# Designing a minibinder for a HEPN domain-containing protein

A lysine sits in a loop of the target, between a phenylalanine and another lysine, beside helices studded with arginines. The target is a HEPN domain-containing protein from Bacillota, and the binder is a helical minibinder of 79 residues.

Target sequence: MLPENRQALMRYRLSMAKERLDSSKLLLEHASYKDSIGRSYYAMFTAVRAILALDGVDFKKHAGVISYFQREYVKTKIFDVKYSKYLSQAFQIRNNTDYADFFVVSEGEAEEQYERAQDFYKAIARYLIERNTES

Starting binder: HLTLDEMMDIAASDLRQLAEQQGIDLDESTIRRIVSQARKIFEIMAAADGDDDDDAMSVEEQVEEIRGFARQLLRELRQ

A model of the two together, with the target as the first chain:
Amino acid sequence: MLPENRQALMRYRLSMAKERLDSSKLLLEHASYKDSIGRSYYAMFTAVRAILALDGVDFKKHAGVISYFQREYVKTKIFDVKYSKYLSQAFQIRNNTDYADFFVVSEGEAEEQYERAQDFYKAIARYLIERNTES
Amino acid sequence: HLTLDEMMDIAASDLRQLAEQQGIDLDESTIRRIVSQARKIFEIMAAADGDDDDDAMSVEEQVEEIRGFARQLLRELRQ
């Protein structure tokens, strides 16, 4: 893929991450807590895929994306270890809520996931801005 | 279920329609180039062996991303 196309894909994915983050907040405000949690996860997941776009890699499975981020960006201390925990725990919650019709999700749980996703998104966006301005 | 070629055809059709709506004169070679570049990203996902693989990205997610990426490339070509 040409470098300008990697940049375009990164910008698209980052914009989608922001849209998912905004959707999470709106769903939270309307007491749609399970859906809000899902959007918070997808905001973080998509923000990571914006980094992957610049690296020219992709993965079919969610676990591949998460493992790549942990190995290449958290173990290397580009991002704080808390962001590895945010992403992996959000993925686990998403898996549980997708398959548990009887699970009740509280407002507090949805709010915490939204706040983590917001922090995560801002960290990734700052990194991507700094990485792009050096070109 | 959609093959990668069918997803690329959908993306090309959407891109062509968007260009017409915006009054952009876009030739088929440019459309094919844009869609071909998007194809590389999604070749693994288009294998879609996730019949029961709940960890894999869904077909709907893949189609949405291919279309969105193609539209982003069109916006940047207009510069």
């Amino acid at each position: 893929m040409l470098p300008e196309n990697r940049q375009a894909l990164m910008r698209y994915r980052l914009s989608m991450a922001k849209e998912r983050l905004d959707s999470s907040k709106l769903l939270l405000e309307h007491a749609s807590y399970k859906d809000s949690i899902g959007r918070s996860y997808y905001a973080m997941f998509t923000a990571v895929r914006a980094i992957l776009a610049l690296d020219g890699v992709d993965f079919k499975k969610h676990a591949g994306v998460i493992s790549y981020f942990q190995r290449e960006y958290v173990k290397t201390k580009i991002f704080d270890v808390k962001y590895s925990k945010y992403l992996s725990q959000a993925f686990q919650i998403r898996n549980n809520t997708d398959y548990a019709d009887f699970f009740v999700v509280s407002e507090g749980e949805a709010e915490e996931q939204y706040e983590r996703a917001q922090d995560f998104y801002k960290a990734i966006a700052r990194y991507l801005i700094e990485r792009n301005t050096e070109s | 279920h959609l093959t990668l070629d069918e997803m690329m055809d959908i993306a090309a059709s959407d891109l062509r329609q968007l260009a017409e709506q915006q009054g952009i004169d876009l030739d088929e070679s440019t459309i094919r180039r844009i869609v071909s570049q998007a194809r590389k990203i999604f070749e693994i996902m288009a294998a879609a062996d996730g019949d029961d693989d709940d960890d894999a990205m869904s077909v709907e997610e893949q189609v949405e991303e291919i279309r969105g990426f193609a539209r982003q490339l069109l916006r940047e070509l207009r510069q």

All structures here are computed, and every effect on binding is a model's judgment of the interface rather than a measurement. Each design edits the running best binder.

## F69->M and L73->T

Is predicted binding worse or better with F69->M and L73->T? Worse. These edits remove an aromatic ring and a leucine from the binder's third helix. Neither this design nor the start can be placed reliably on the target, so contacts cannot explain the difference.

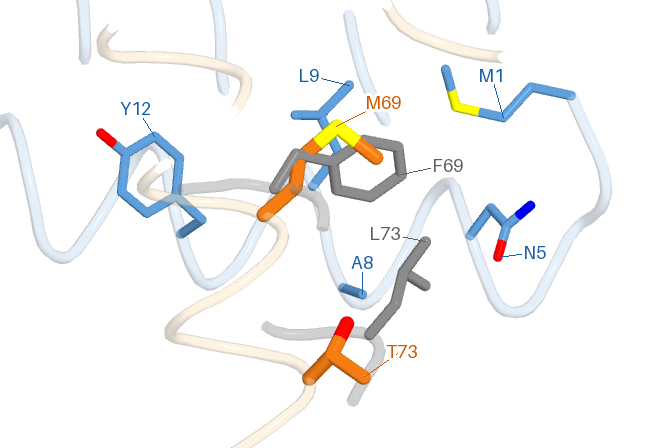
F69->M and L73->T, with old side chains gray, new ones orange, and target residues including N5, A8 and L9 blue. Dashes in these pictures mark polar contacts in a single prediction; a bond that most other predictions lack is treated as absent in the text.

## A56->S

Should A56->S be considered a gain-of-binding variant? Yes, it is predicted to gain binding, and becomes the running best. The binder now takes a well-defined position, with S56 in a loop grazing target K60 and K61. Such light contact explains little, though serine may favor a suitable loop shape.

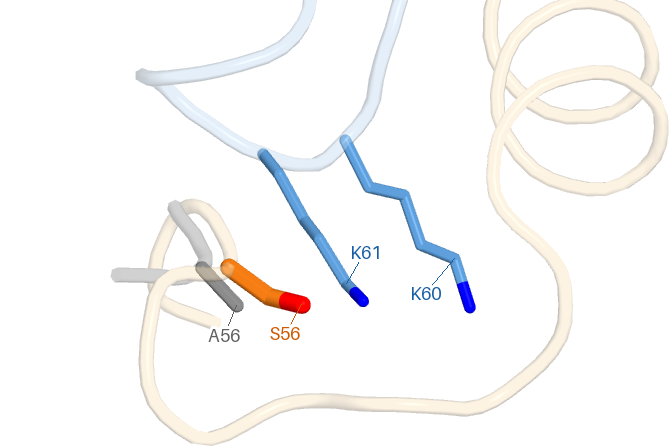
A56->S beside target K60 and K61.

## M45->H and E76->H

Do M45->H and E76->H give better affinity than the running best has? No, far poorer predicted affinity. Binder M45, in the second helix, lies against target D58, F59 and K60, while E76 in the third touches target A8 and forms a salt bridge with R11. With histidines, no dependable placement remains. Losing either the flexible hydrophobic chain or the negative charge could be responsible.

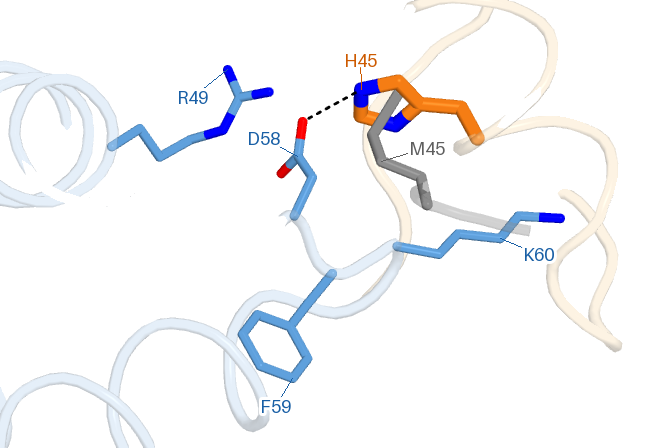
M45->H with target D58, F59 and K60.

## Q37->H

Would you keep Q37->H or drop it? Drop it; predicted binding suffers badly. From the binder's second helix, Q37 rests against target N5 and hydrogen-bonds to it. Histidine leaves the binder's position uncertain, perhaps because its rigid ring cannot reproduce the reach of glutamine's amide.

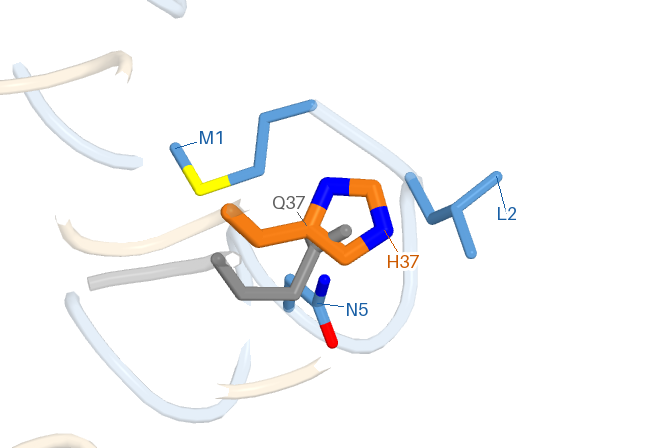
Q37->H near target M1, L2 and N5.

## D51->P and M57->I

Hypothetically, would D51->P and M57->I make binding worse or better? Better, the model predicts, and both loop edits carry forward. Binder D51 has no lasting contact, whereas proline brushes target K60 and K61. Binder I57 keeps methionine's contact with target R49 and its backbone hydrogen bond to K60, and also nestles against F45 and K60. Proline may stiffen the loop while isoleucine fills the surface better, but their contributions cannot be separated here.

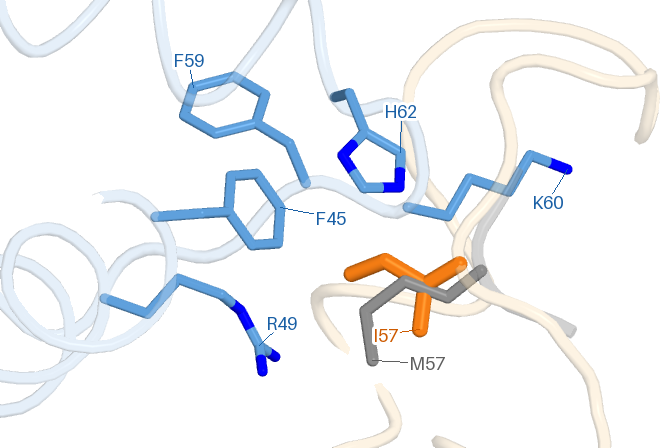
M57->I among target F45, R49 and K60.

## P51->T

Should you expect P51->T to leave binding intact, or change it? Change it, for the worse in the prediction. Threonine gains a backbone hydrogen bond to target K61, but binder M45 loses target F59 and K60, and binder D49 loses F59 too. Proline's constrained backbone may help hold those neighbors in place.

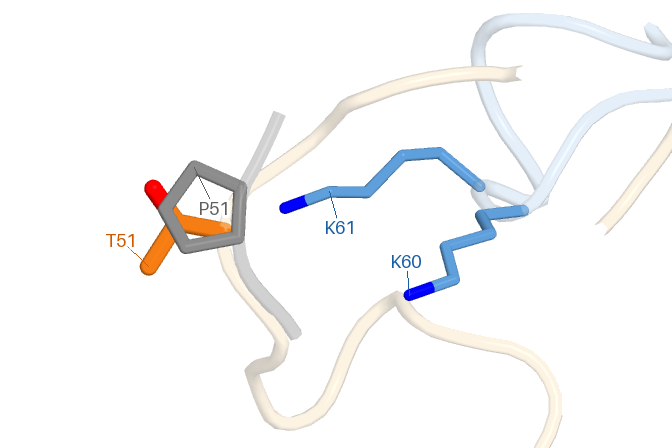
P51->T beside target K60 and K61.

## E61->G and L73->Q

Is modelled binding worse or better with E61->G and L73->Q? Far worse. In the binder's third helix, glycine gives up E61's contact with target Y42, and glutamine trades L73's contact with target N5 for a faint touch on A8. Glycine may loosen the helix and glutamine may be too polar, though neither is tested alone.

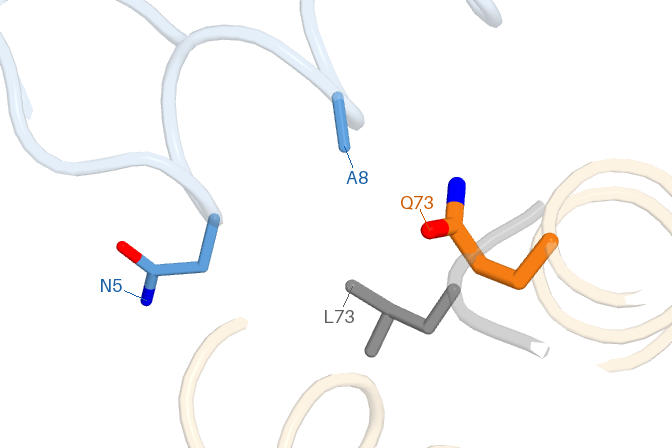
L73->Q with target N5 and A8.

## I44->E and I57->D

Should I44->E with I57->D count as a gain-of-binding variant? No, it loses much of its predicted binding. Binder I44 leans on target V57 and D58, while glutamate only skims M1, R6 and G56. Binder D57 hydrogen-bonds to target H62 but abandons F45, R49 and the backbone bond to K60. Both spots appear to prefer hydrophobic side chains, despite the positive charges nearby.

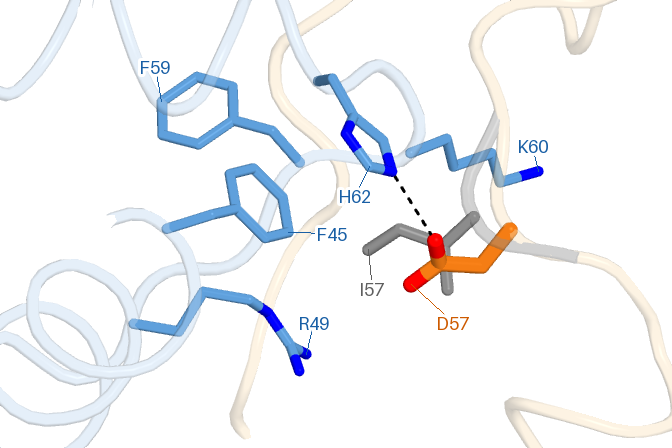
I57->D among target F45, R49, K60 and H62.

## D49->N and L73->I

Do D49->N and L73->I improve on the running best's affinity? No, computed affinity is poorer. The binder's loop residue D49 lies along target F59, K60 and K61 and hydrogen-bonds to K60's backbone; asparagine hardly reaches them. Binder I73 likewise meets target N5 more lightly than leucine does. Even conservative edits can loosen a fit, and either may matter here.

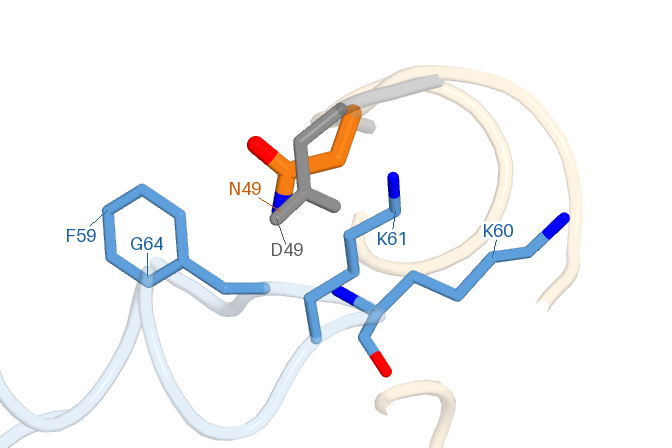
D49->N alongside target F59, K60 and K61.

## M45->Q and D52->E

Would you keep the design with M45->Q and D52->E? Drop it; modelled binding suffers. Binder Q45 hydrogen-bonds to target D58 but lacks methionine's contacts with F59 and K60. In the binder's loop, E52 loses D52's salt bridge to target K60 despite keeping the charge. The new hydrogen bond apparently cannot repay these losses.

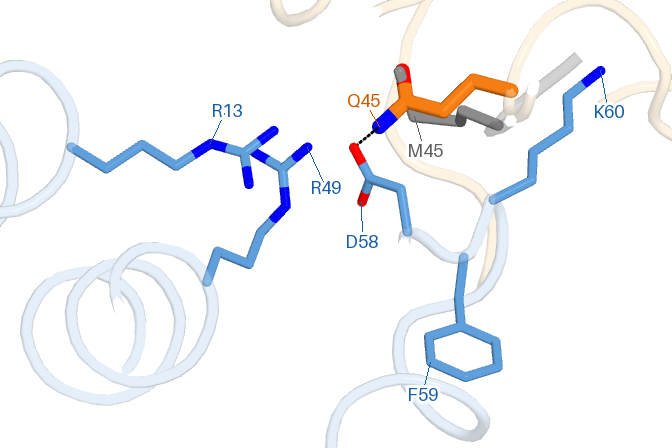
M45->Q with target D58, F59 and K60.

## P51->D and G68->I

Would P51->D and G68->I make this binder worse or better? Far worse at binding, by prediction. Binder P51 lightly touches target K60 and K61, and G68, in the third helix, just meets target Y12. After the edits, the model finds no convincing arrangement. Isoleucine may crowd the target's helix, and losing proline may relax the binder's loop.

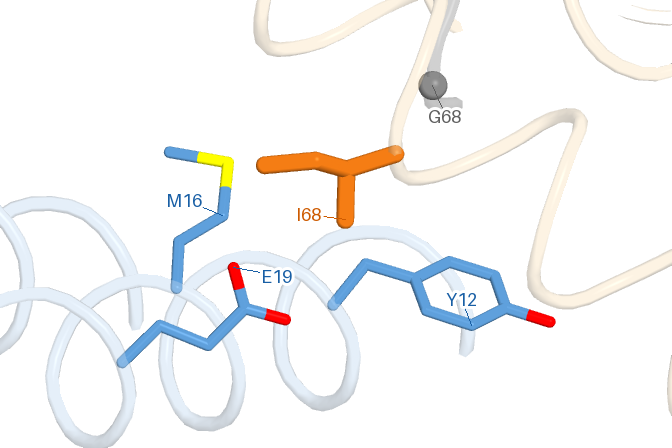
G68->I facing target Y12, M16 and E19.

## E65->L and G68->L

Should you expect E65->L and G68->L to leave binding intact? Expect a large change for the worse. In the binder's third helix, E65 forms salt bridges with target R13 and R49, although it also sits near the like-charged D58. Leucine cannot pair with arginines, and the other leucine adds bulk near target Y12. Either could explain why the binder no longer docks reliably.

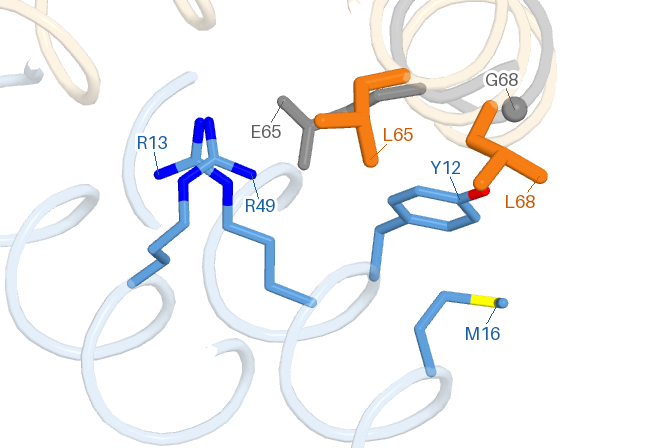
E65->L and G68->L laid onto the earlier design's pose, with target Y12, R13, M16 and R49.

## P51->Y and L73->N

Is binding predicted to be worse or better with P51->Y and L73->N? Worse. Binder Y51 gains a backbone hydrogen bond to target K61, as threonine does, while binder D49 loses target F59 and its bond to K60. Binder N73 gives up leucine's contact with target N5. A shifted loop and a smaller, polar side chain could both contribute.

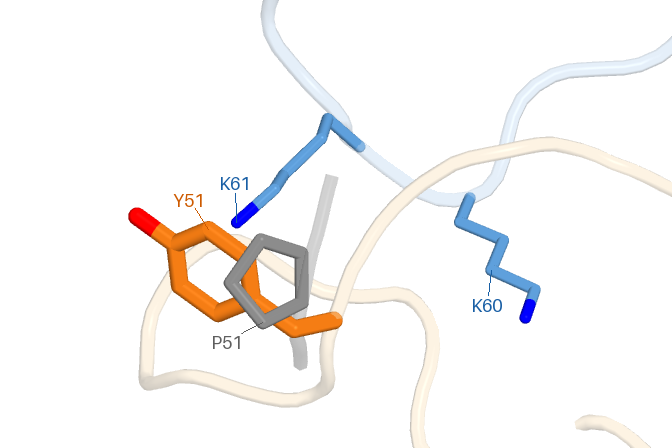
P51->Y beside target K60 and K61.

## I44->F

Is I44->F a gain-of-binding variant? No, predicted binding falls sharply. The ring meets target G56 and V57 instead of V57 and D58. Binder M45 comes away from target F59 and K60, and binder D49 from F59. Hydrophobic character alone seems insufficient at this second-helix position, where shape probably matters too.

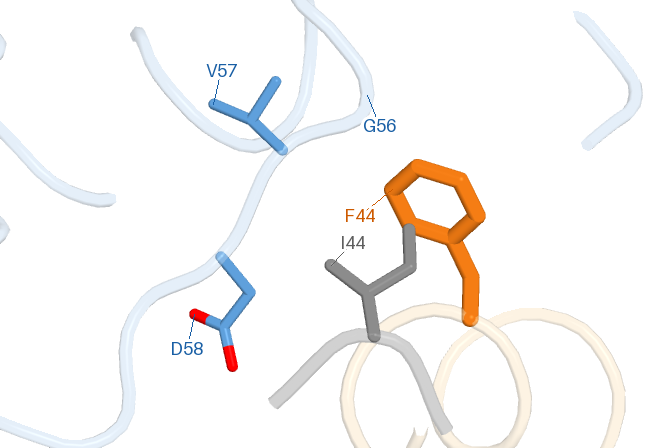
I44->F against target G56, V57 and D58.

## D49->I and E65->D

Do D49->I and E65->D give better affinity than the running best has? Yes, far better predicted affinity, and both carry forward. Binder I49 retains the contact with target F59, and its backbone now hydrogen-bonds to the backbones of D58 and K60. Binder D65 keeps the salt bridges to target R13 and R49, without glutamate's close approach to D58. Backbone pairing and reduced repulsion are both plausible causes, but neither edit is isolated.

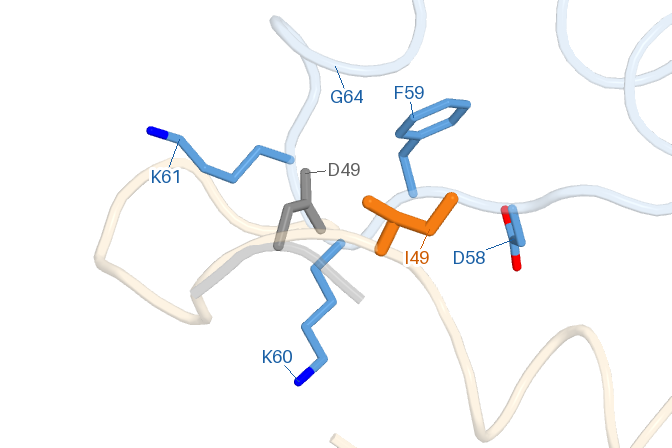
D49->I alongside target D58, F59 and K60.

## L73->Y

Would you keep L73->Y or drop it? Either way; predicted binding hardly shifts, and the running best retains leucine. Tyrosine preserves the contacts with target N5 and A8 and adds E4. Elsewhere, gains and losses seem to cancel: binder I41 and F42 reach target L9 while binder M45 leaves it.

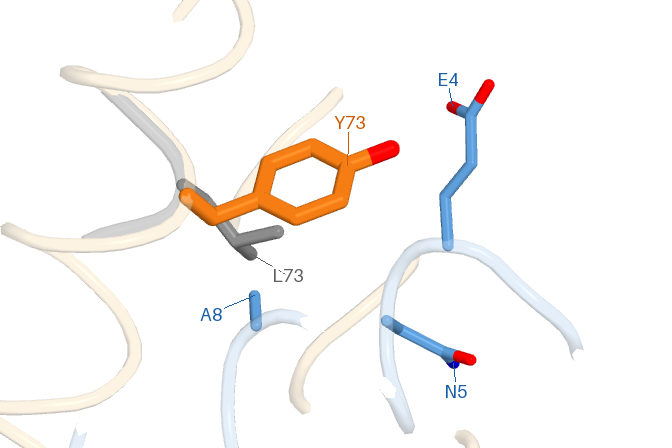
L73->Y with target E4, N5 and A8.

## G68->D

Hypothetically, would G68->D make binding worse or better? Far worse, in the model. Glycine sits just within reach of target Y12, and with aspartate the complex becomes uncertain. This lone edit echoes the designs carrying isoleucine or leucine here, suggesting little room for a side chain, whether charged or oily.

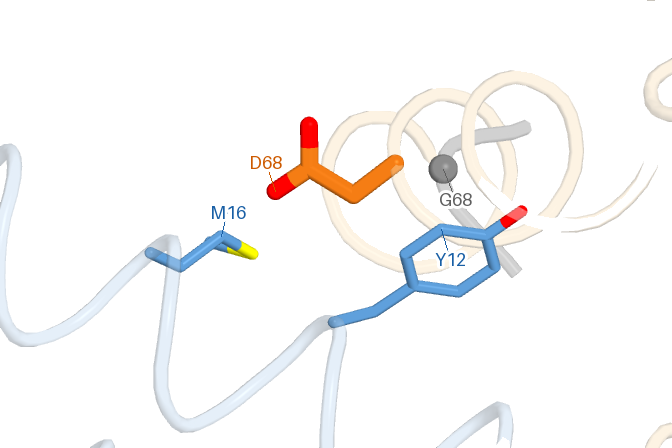
G68->D facing target Y12 and M16.

## I44->T and D65->I

Should you expect I44->T and D65->I to leave binding intact, or change it? Change it, with a large predicted loss. Binder I44 covers target G56 and V57, and binder D65 pairs with target R13 and R49. Threonine offers less hydrophobic surface and isoleucine no charge, but without a trustworthy arrangement for this design, the cause stays open.

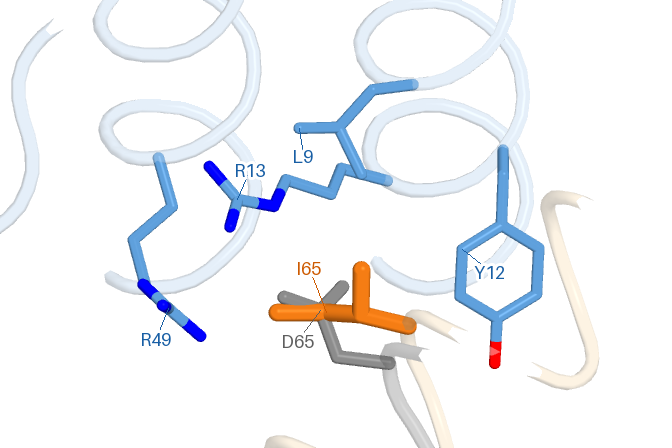
D65->I laid onto the earlier design's pose, with target L9, Y12, R13 and R49.

## What this target wants

The best design overall carries D49->I, D51->P, A56->S, M57->I and E65->D, and is predicted to bind far better than the start.

Final binder: HLTLDEMMDIAASDLRQLAEQQGIDLDESTIRRIVSQARKIFEIMAAAIGPDDDDSISVEEQVEDIRGFARQLLRELRQ

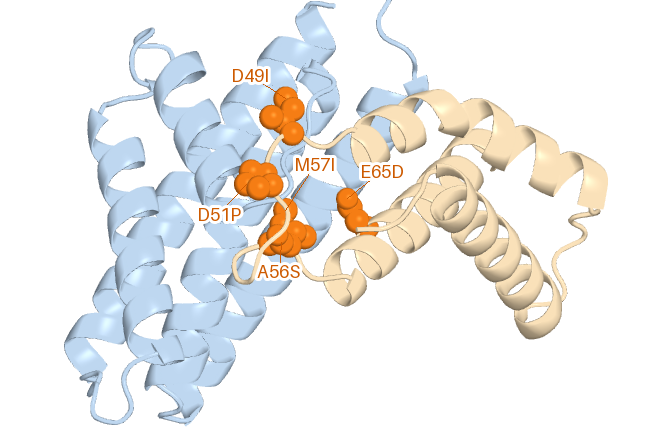
The whole final complex, with the target pale blue, the binder pale orange, and side chains that differ from the start as orange spheres.

The predictions favor a binder loop that pairs its backbone with the target's around K60. Hydrophobic I49 and I57 make those bonds while touching target F59 and F45 respectively, and binder P51 and S56 may help shape the loop. Acidic residues answer the target's positive charges: binder D65 pairs with target R13 and R49, D53 with target K61, D55 with target R94, E61 and E64 with target R20, and E76 with target R11.

Along the binder's helices, the predictions favor glutamine at 37 beside target N5, isoleucine at 44 against target V57, methionine at 45, and glycine at 68 opposite target Y12. Position 73 accepts leucine or tyrosine. Single edits argue against histidine at 37, phenylalanine at 44, threonine at 51 and aspartate at 68. Paired edits add less certain warnings against bulk at 68, removing the acid at 65, and polar replacements at 44, 45 or 57.